Engineer: The target is a DUF559 domain-containing protein from Cyanophyceae, possibly just one domain of it, and the binder is a 72-residue minibinder.

Target sequence: MGSPLELKFLRLFEQHNFHPQKQVPIALKPGESPISTPDFAVLERQLTIYVDGAAFHKGANLRRDRFIRNRLSEAGWQIVELRSADLAEGKALVERLRNGLN

Starting binder: SRSLAAQLLARLERAIDRGDLSAARQVRRELRRQVRSRARRGDGSSDARRLEFNYEFAKATVAEFEEERRAQ

The two are predicted to dock like this:
Amino acid sequence: MGSPLELKFLRLFEQHNFHPQKQVPIALKPGESPISTPDFAVLERQLTIYVDGAAFHKGANLRRDRFIRNRLSEAGWQIVELRSADLAEGKALVERLRNGLN
Amino acid sequence: SRSLAAQLLARLERAIDRGDLSAARQVRRELRRQVRSRARRGDGSSDARRLEFNYEFAKATVAEFEEERRAQ
Repeated sequence: MGSPLELKFLRLFEQHNFHPQKQVPIALKPGESPISTPDFAVLERQLTIYVDGAAFHKGANLRRDRFIRNRLSEAGWQIVELRSADLAEGKALVERLRNGLN
Repeated sequence: SRSLAAQLLARLERAIDRGDLSAARQVRRELRRQVRSRARRGDGSSDARRLEFNYEFAKATVAEFEEERRAQ
């Protein structure tokens, strides 16, 4: 089971009939070891969703995460980072994620 | 008994946490040597692929450090 914040987003998603895959290991190329495991993903849209645990993003971890996200973006993945404040957006957030709105 | 890829990544991470550009450059050089050596041998193992990934990360890190120092 995920973090408390991750569970809150899962409930919001379920309330609005949005069912991304959970804890999805992603590799940049077939056959390679995964470089990241987003909290949620919609694979057919190359959408990754990370629920922010920002307390651990500093020093080497910050640079590694940024490097990985840059590599994912270069490979065509959309990257969404959610924070607790984003829960207040409610249904509008889910519609943005479901539809791929920019 | 950690792999060479894991050892070099740990060294890079320590260099980053200390802000030690010289140490980060040393790790990048060792990663380059290892990547080139394994490529010459045709080594496509998972460890070889991890070394390649870590080398790209090290290059990006050193470039970031150098840019940050110029901005000061």

Where do they meet?

Analyst: On a helical stretch of the target that includes Ala60, Arg63, Arg64, Phe67 and Ile68, and on loops carrying Glu32 to Ile35, Lys58 and Gly59. The binder faces it with helices 1 and 3. All structures and binding effects here are model predictions, not experimental findings.

Engineer: Each candidate makes replacements in the binder and is compared with the running best, initially the starting design. Is Phe53→Trp/Phe57→Tyr/Glu64→Met likely to gain or lose affinity?

Analyst: It is predicted to lose affinity. In helix 3, both new rings keep the old packing, and Trp53 adds a hydrogen bond to the backbone of target Ile35. But Met64 gives up salt bridges to target Arg63 and Arg66, and helix 1 loses contacts with target Gly59 and Ala60, though it gains salt bridges to Arg63. The losses may outweigh the gains.

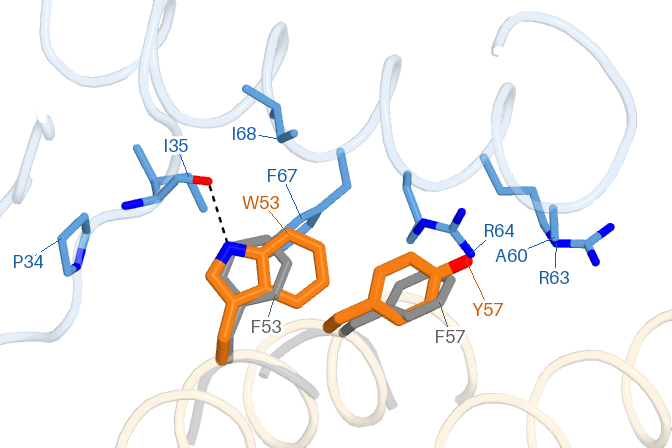
Phe53→Trp/Phe57→Tyr near target Ile35, Arg64 and Phe67, with the old binder laid onto the new pose, old side chains gray, new ones orange and target residues blue. Here and below, any dashes link polar atoms that lie close in one sampled model; the discussion ignores those that don't recur across predictions.

Engineer: Would ordering Glu13→Ala/Phe53→Leu/Glu64→Gln give me a better binder?

Analyst: No, a far worse one is predicted, with no reliable placement on the target. The replacements shrink the side chains touching target Ala60 and the Ile35, Phe67 and Ile68 patch, and neutralize a salt-bridging acid. None can be blamed individually.

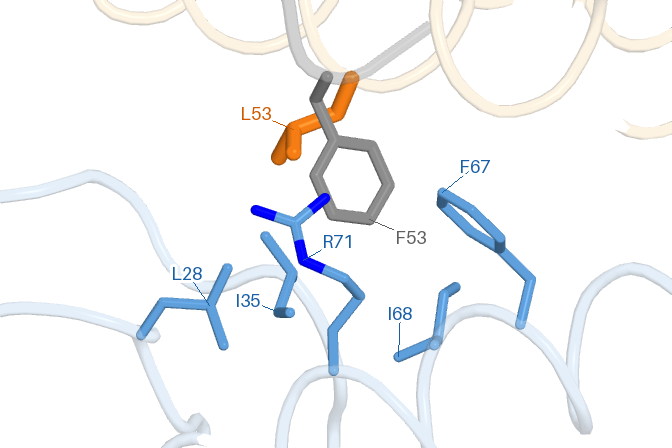
Phe53→Leu beside target Ile35, Phe67 and Ile68.

Engineer: What does Phe57→Leu do to affinity?

Analyst: It lowers predicted affinity sharply. Binder Phe57 lies against target Arg63, Arg64 and Phe67, and with leucine the pose becomes uncertain. A flat ring probably covers those arginine stems and the neighboring aromatic better than a smaller, branched chain.

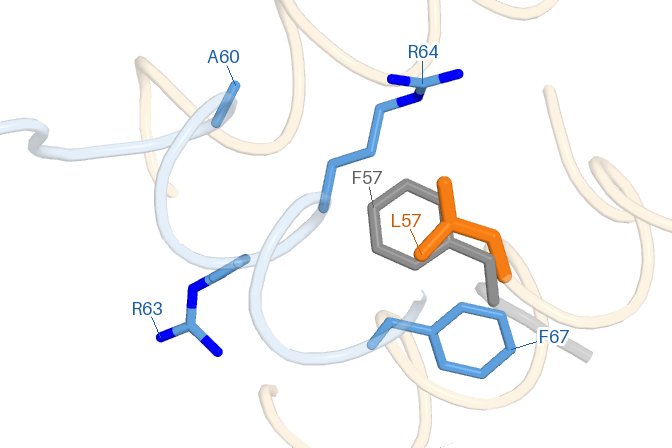
Phe57→Leu beside target Arg63, Arg64 and Phe67.

Engineer: What is the binding consequence of Arg50→Lys/Glu56→Lys/Glu68→Ala?

Analyst: Decline, and the predicted drop is large, leaving no dependable pose. Binder Arg50 only grazes target Ser33, but Glu56 rests on target Phe67 and Glu68 pairs with target Arg63. Removing two acids and adding a positive charge plausibly suits this arginine-rich surface poorly.

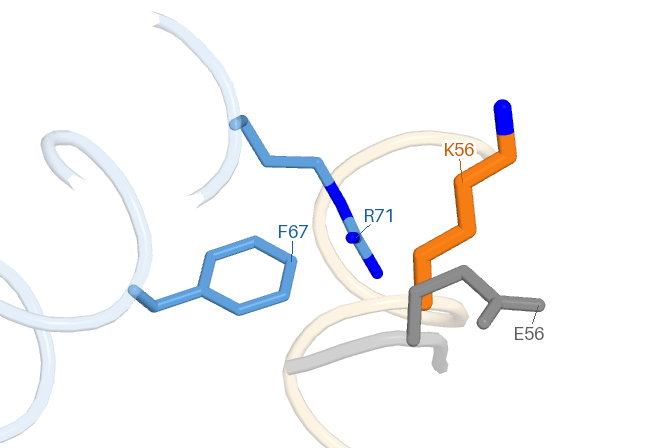
Glu56→Lys near target Phe67 and Arg71.

Engineer: Does Glu13→Tyr leave binding intact?

Analyst: Yes, predicted binding is essentially untouched. In helix 1, the tyrosine keeps the glutamate's contact with target Ala60 and also reaches target Arg64. The extra contact brings no clear benefit, so Glu13 stays.

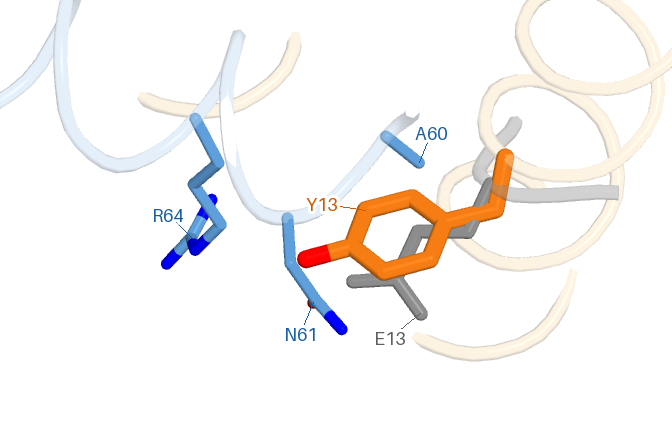
Glu13→Tyr near target Ala60, Asn61 and Arg64.

Engineer: Does Asp17→Lys/Phe53→Leu/Glu64→Asp weaken the hold on the target?

Analyst: Yes, the modelled hold is much reduced and the pose unresolved. Binder Asp17 hydrogen-bonds to the backbone of target Ala60, an acceptor role lysine cannot fill. Position 53 also loses bulk and the acid at 64 loses reach, so the cause is unclear.

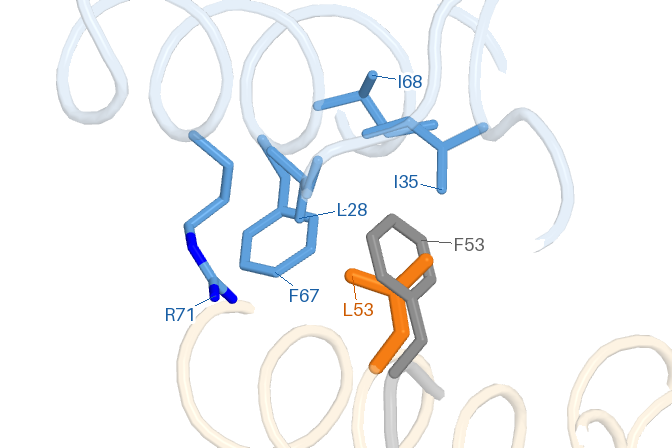
Phe53→Leu among target Ile35, Phe67 and Ile68.

Engineer: Is Ile16→Glu likely to gain or lose affinity?

Analyst: It is expected to lose a great deal. Binder Ile16, in helix 1, nestles against target Gly59, Ala60 and Arg63, whereas the variant has no convincing pose. Even with an arginine nearby, pressing a charge into that snug spot probably costs too much in shed water.

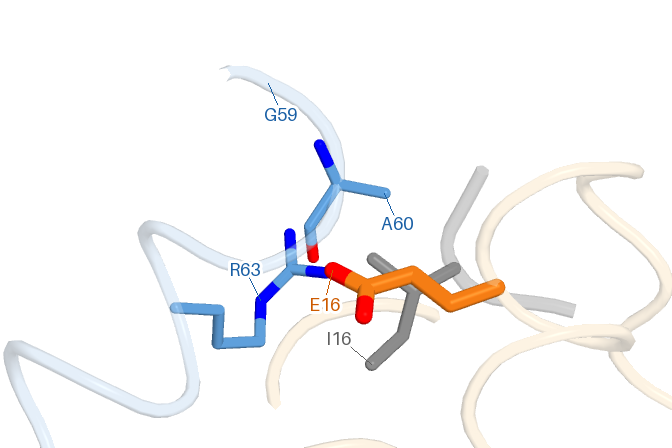
Ile16→Glu beside target Gly59, Ala60 and Arg63.

Engineer: Would Glu64→Thr be a better binder to order?

Analyst: No, the prediction is far worse. The glutamate forms salt bridges with target Arg63 and Arg66, while threonine merely brushes Arg63. Changed alone, it suggests that this position needs negative charge, reach or both.

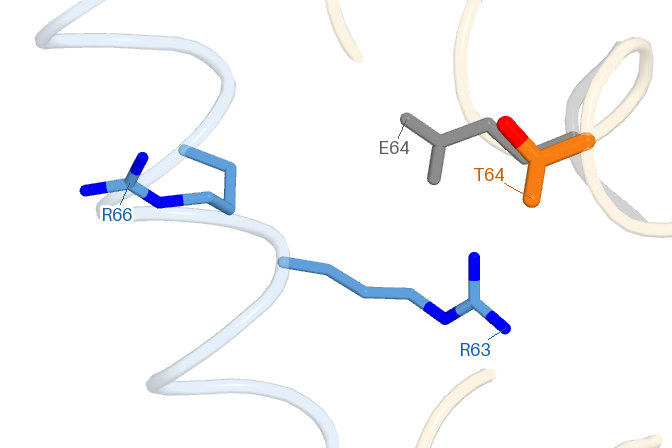
Glu64→Thr facing target Arg63 and Arg66.

Engineer: How does Glu56→Tyr affect affinity?

Analyst: It lowers the computed affinity. Both side chains lie against target Phe67, so the contacts don't explain the drop. Losing an acid near target Arg71 is one possibility.

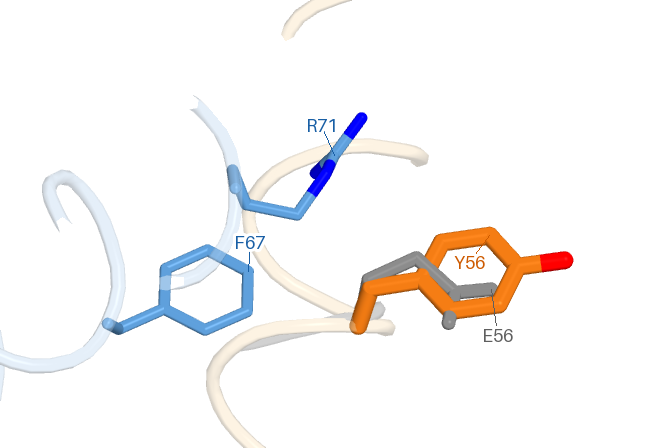
Glu56→Tyr beside target Phe67 and Arg71.

Engineer: Give me a verdict on the effect of Ile16→His on binding.

Analyst: Decline, predicted to be steep. No trustworthy pose remains to replace the isoleucine's fit against target Gly59, Ala60 and Arg63. A flat, polar ring presumably matches that spot poorly in shape and chemistry.

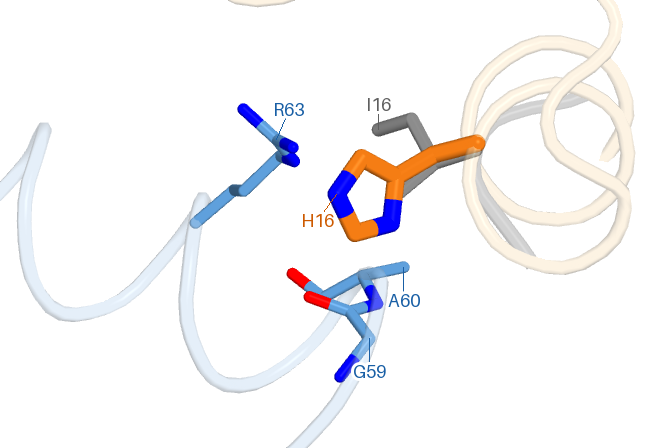
Ile16→His near target Gly59, Ala60 and Arg63, with the variant laid onto the earlier design's pose.

Engineer: Does binding survive Asp17→Glu/Phe53→Ile/Phe57→Leu?

Analyst: It is predicted to be badly impaired, with no settled placement. The acid that bonds to target Ala60 grows longer, and both rings against target Phe67 disappear. Phe57→Leu is damaging alone, so this says little about the other two.

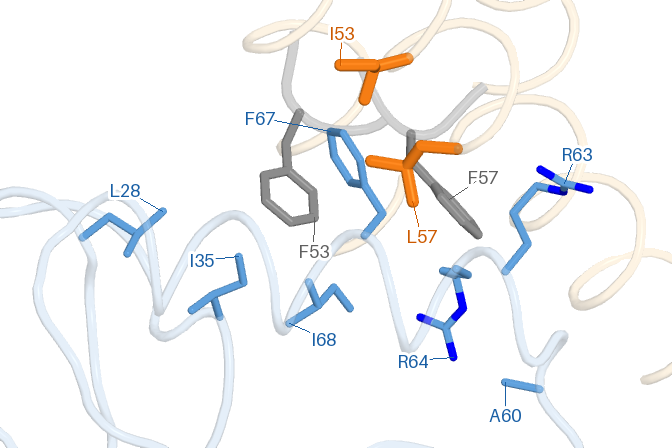
Phe57→Leu/Phe53→Ile near target Ile35, Arg63, Arg64 and Phe67.

Engineer: Does Glu13→Lys reduce how well the binder holds on?

Analyst: No, the predicted hold becomes firmer, and this is the new running best. Lys13 still touches target Ala60 but puts a like charge near target Arg64, so its own contacts don't explain the gain. A shift in seating may help: binder Phe53 picks up target Leu28 and Arg71, while Ile16 leaves target Gly59 and Glu56 eases off target Phe67.

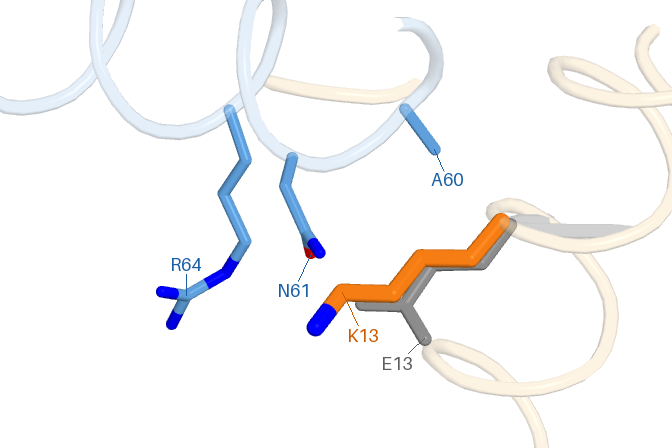
Glu13→Lys near target Ala60, Asn61 and Arg64.

Engineer: With Lys13 carried forward, should Glu56→Arg/Glu64→Arg/Glu68→Arg gain or lose affinity?

Analyst: It should lose heavily, by prediction, and its position on the target is uncertain. Binder Glu64 and Glu68 both pair with target Arg63, and Glu56 skims target Phe67 and Arg71. Reversing all three charges probably turns attraction into repulsion.

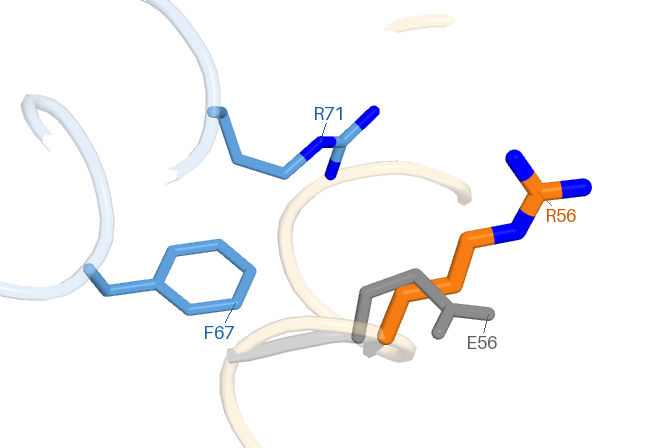
Glu56→Arg near target Phe67 and Arg71, with the variant laid onto the earlier design's pose.

Engineer: Would ordering Ile16→Leu/Glu56→Ile/Ala60→Gly improve on the running best?

Analyst: No, a much worse binder is expected, without a credible pose. Leucine reshapes the contact with target Ala60, and position 56 loses its acid. Glycine removes the binder's methyl against target Phe67 and may loosen helix 3. Any of these could contribute.

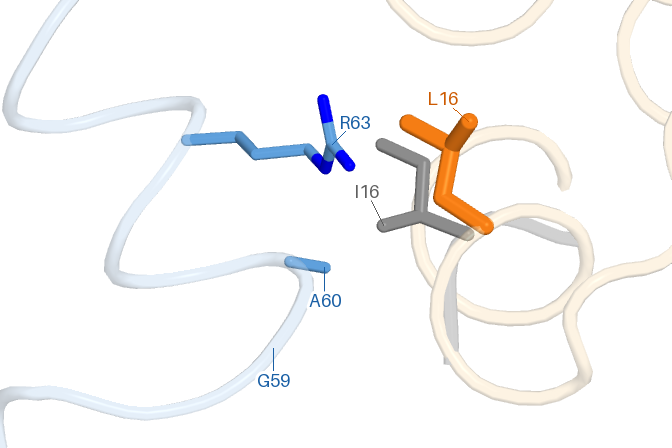
Ile16→Leu beside target Gly59, Ala60 and Arg63, with the variant laid onto the earlier design's pose.

Engineer: What happens to affinity with Leu9→Glu/Glu56→Leu/Glu68→Asp?

Analyst: Predicted affinity falls a long way. Binder Leu9, in helix 1, rests on target Arg64, but Glu9 finds no lasting contact. Asp68 seems too short to keep the salt bridge to target Arg63, and Leu56 touches as lightly as the glutamate. Binder Arg49 also trades its salt bridge to target Glu32 for a hydrogen bond to Ser33.

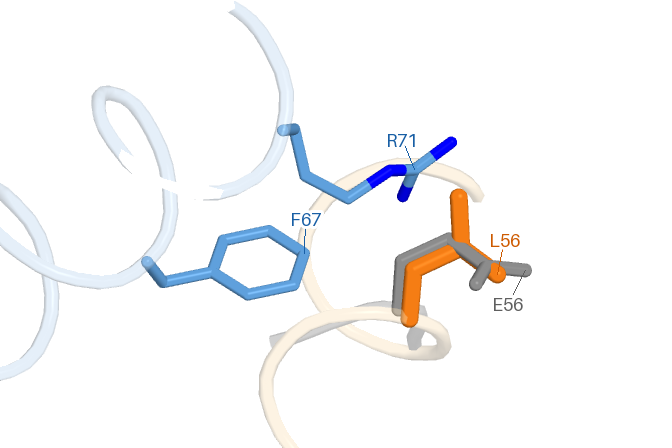
Glu56→Leu near target Phe67 and Arg71, with the old binder laid onto the new pose.

Engineer: What does Gly44→Thr/Arg49→Gln/Phe53→Leu mean for binding?

Analyst: Improvement, as modelled, making this the running best. Gln49 in helix 3 gives up the salt bridge to target Glu32 but still lies against it and hydrogen-bonds to the backbone of target Ser33. Leu53 keeps target Ile35 and Phe67 while losing Leu28, Ile68 and Arg71, and binder Asn54 gains a hydrogen bond to target Arg64. Loop position 44 makes no consistent contact either way. The new hydrogen bonds may help, but no replacement is isolated. Leucine at 53, also present in two much weaker candidates, is evidently tolerated in this company.

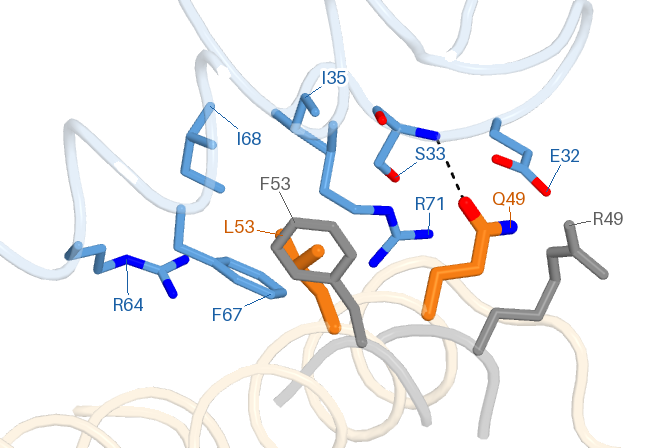
Phe53→Leu/Arg49→Gln near target Glu32, Ser33, Ile35 and Phe67.

Engineer: On top of those, does Ser46→Asp/Ala60→Val/Phe65→Leu leave binding intact?

Analyst: Yes, and it is predicted to improve it, so all three are kept. In helix 3, Asp46 turns a faint touch on target Ser33 into a hydrogen bond. Val60 offers target Phe67 more nonpolar surface than alanine does, while position 65 only brushes target Arg63 either way. The first two are plausible contributors, though their shares are unknown.

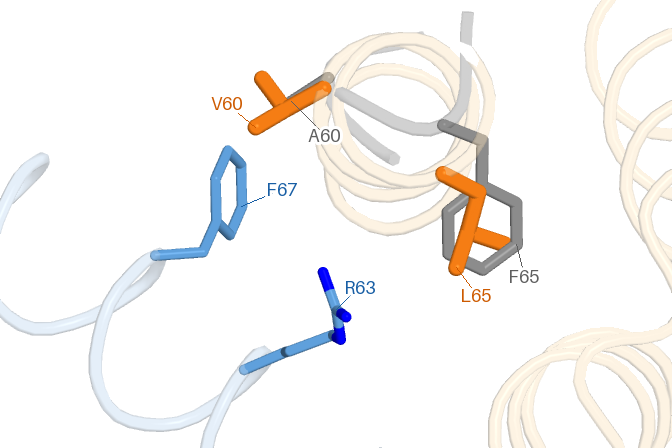
Ala60→Val/Phe65→Leu near target Arg63 and Phe67.

Engineer: Which design is best overall?

Analyst: That last one, carrying Glu13→Lys/Gly44→Thr/Ser46→Asp/Arg49→Gln/Phe53→Leu/Ala60→Val/Phe65→Leu. It is predicted to bind far better than the start, with a confidently modelled interface in which binder Lys13 also hydrogen-bonds to target Asn61.

Final binder: SRSLAAQLLARLKRAIDRGDLSAARQVRRELRRQVRSRARRGDTSDDAQRLELNYEFAKVTVAELEEERRAQ

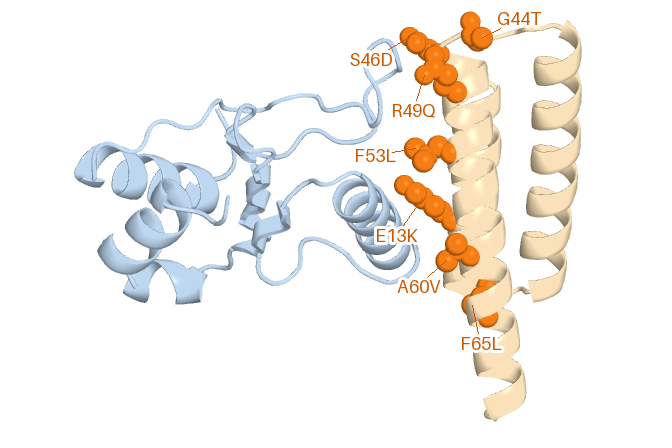
The whole final complex, with the target pale blue, the binder pale orange and side chains that differ from the start as orange spheres.

Engineer: So what does this target want from a binder?

Analyst: The predictions favor a nonpolar center around target Phe67: an aromatic ring at binder position 57, flanked by Leu53 and Val60. In helix 1, they favor Ile16 against target Ala60 and lysine at 13, with Asp17 and Leu9 retained on less direct evidence.

Around that center, they favor long acids at binder positions 64 and 68 for target Arg63, and glutamate at 56. Hydrogen bonds from binder Asp46 and Gln49 to target Ser33, and from Asn54 to target Arg64, accompany the gains.

They argue against leucine at binder position 57, charged or polar residues at 16, and shortening, neutralizing or reversing the helix 3 acids that face the target's arginines.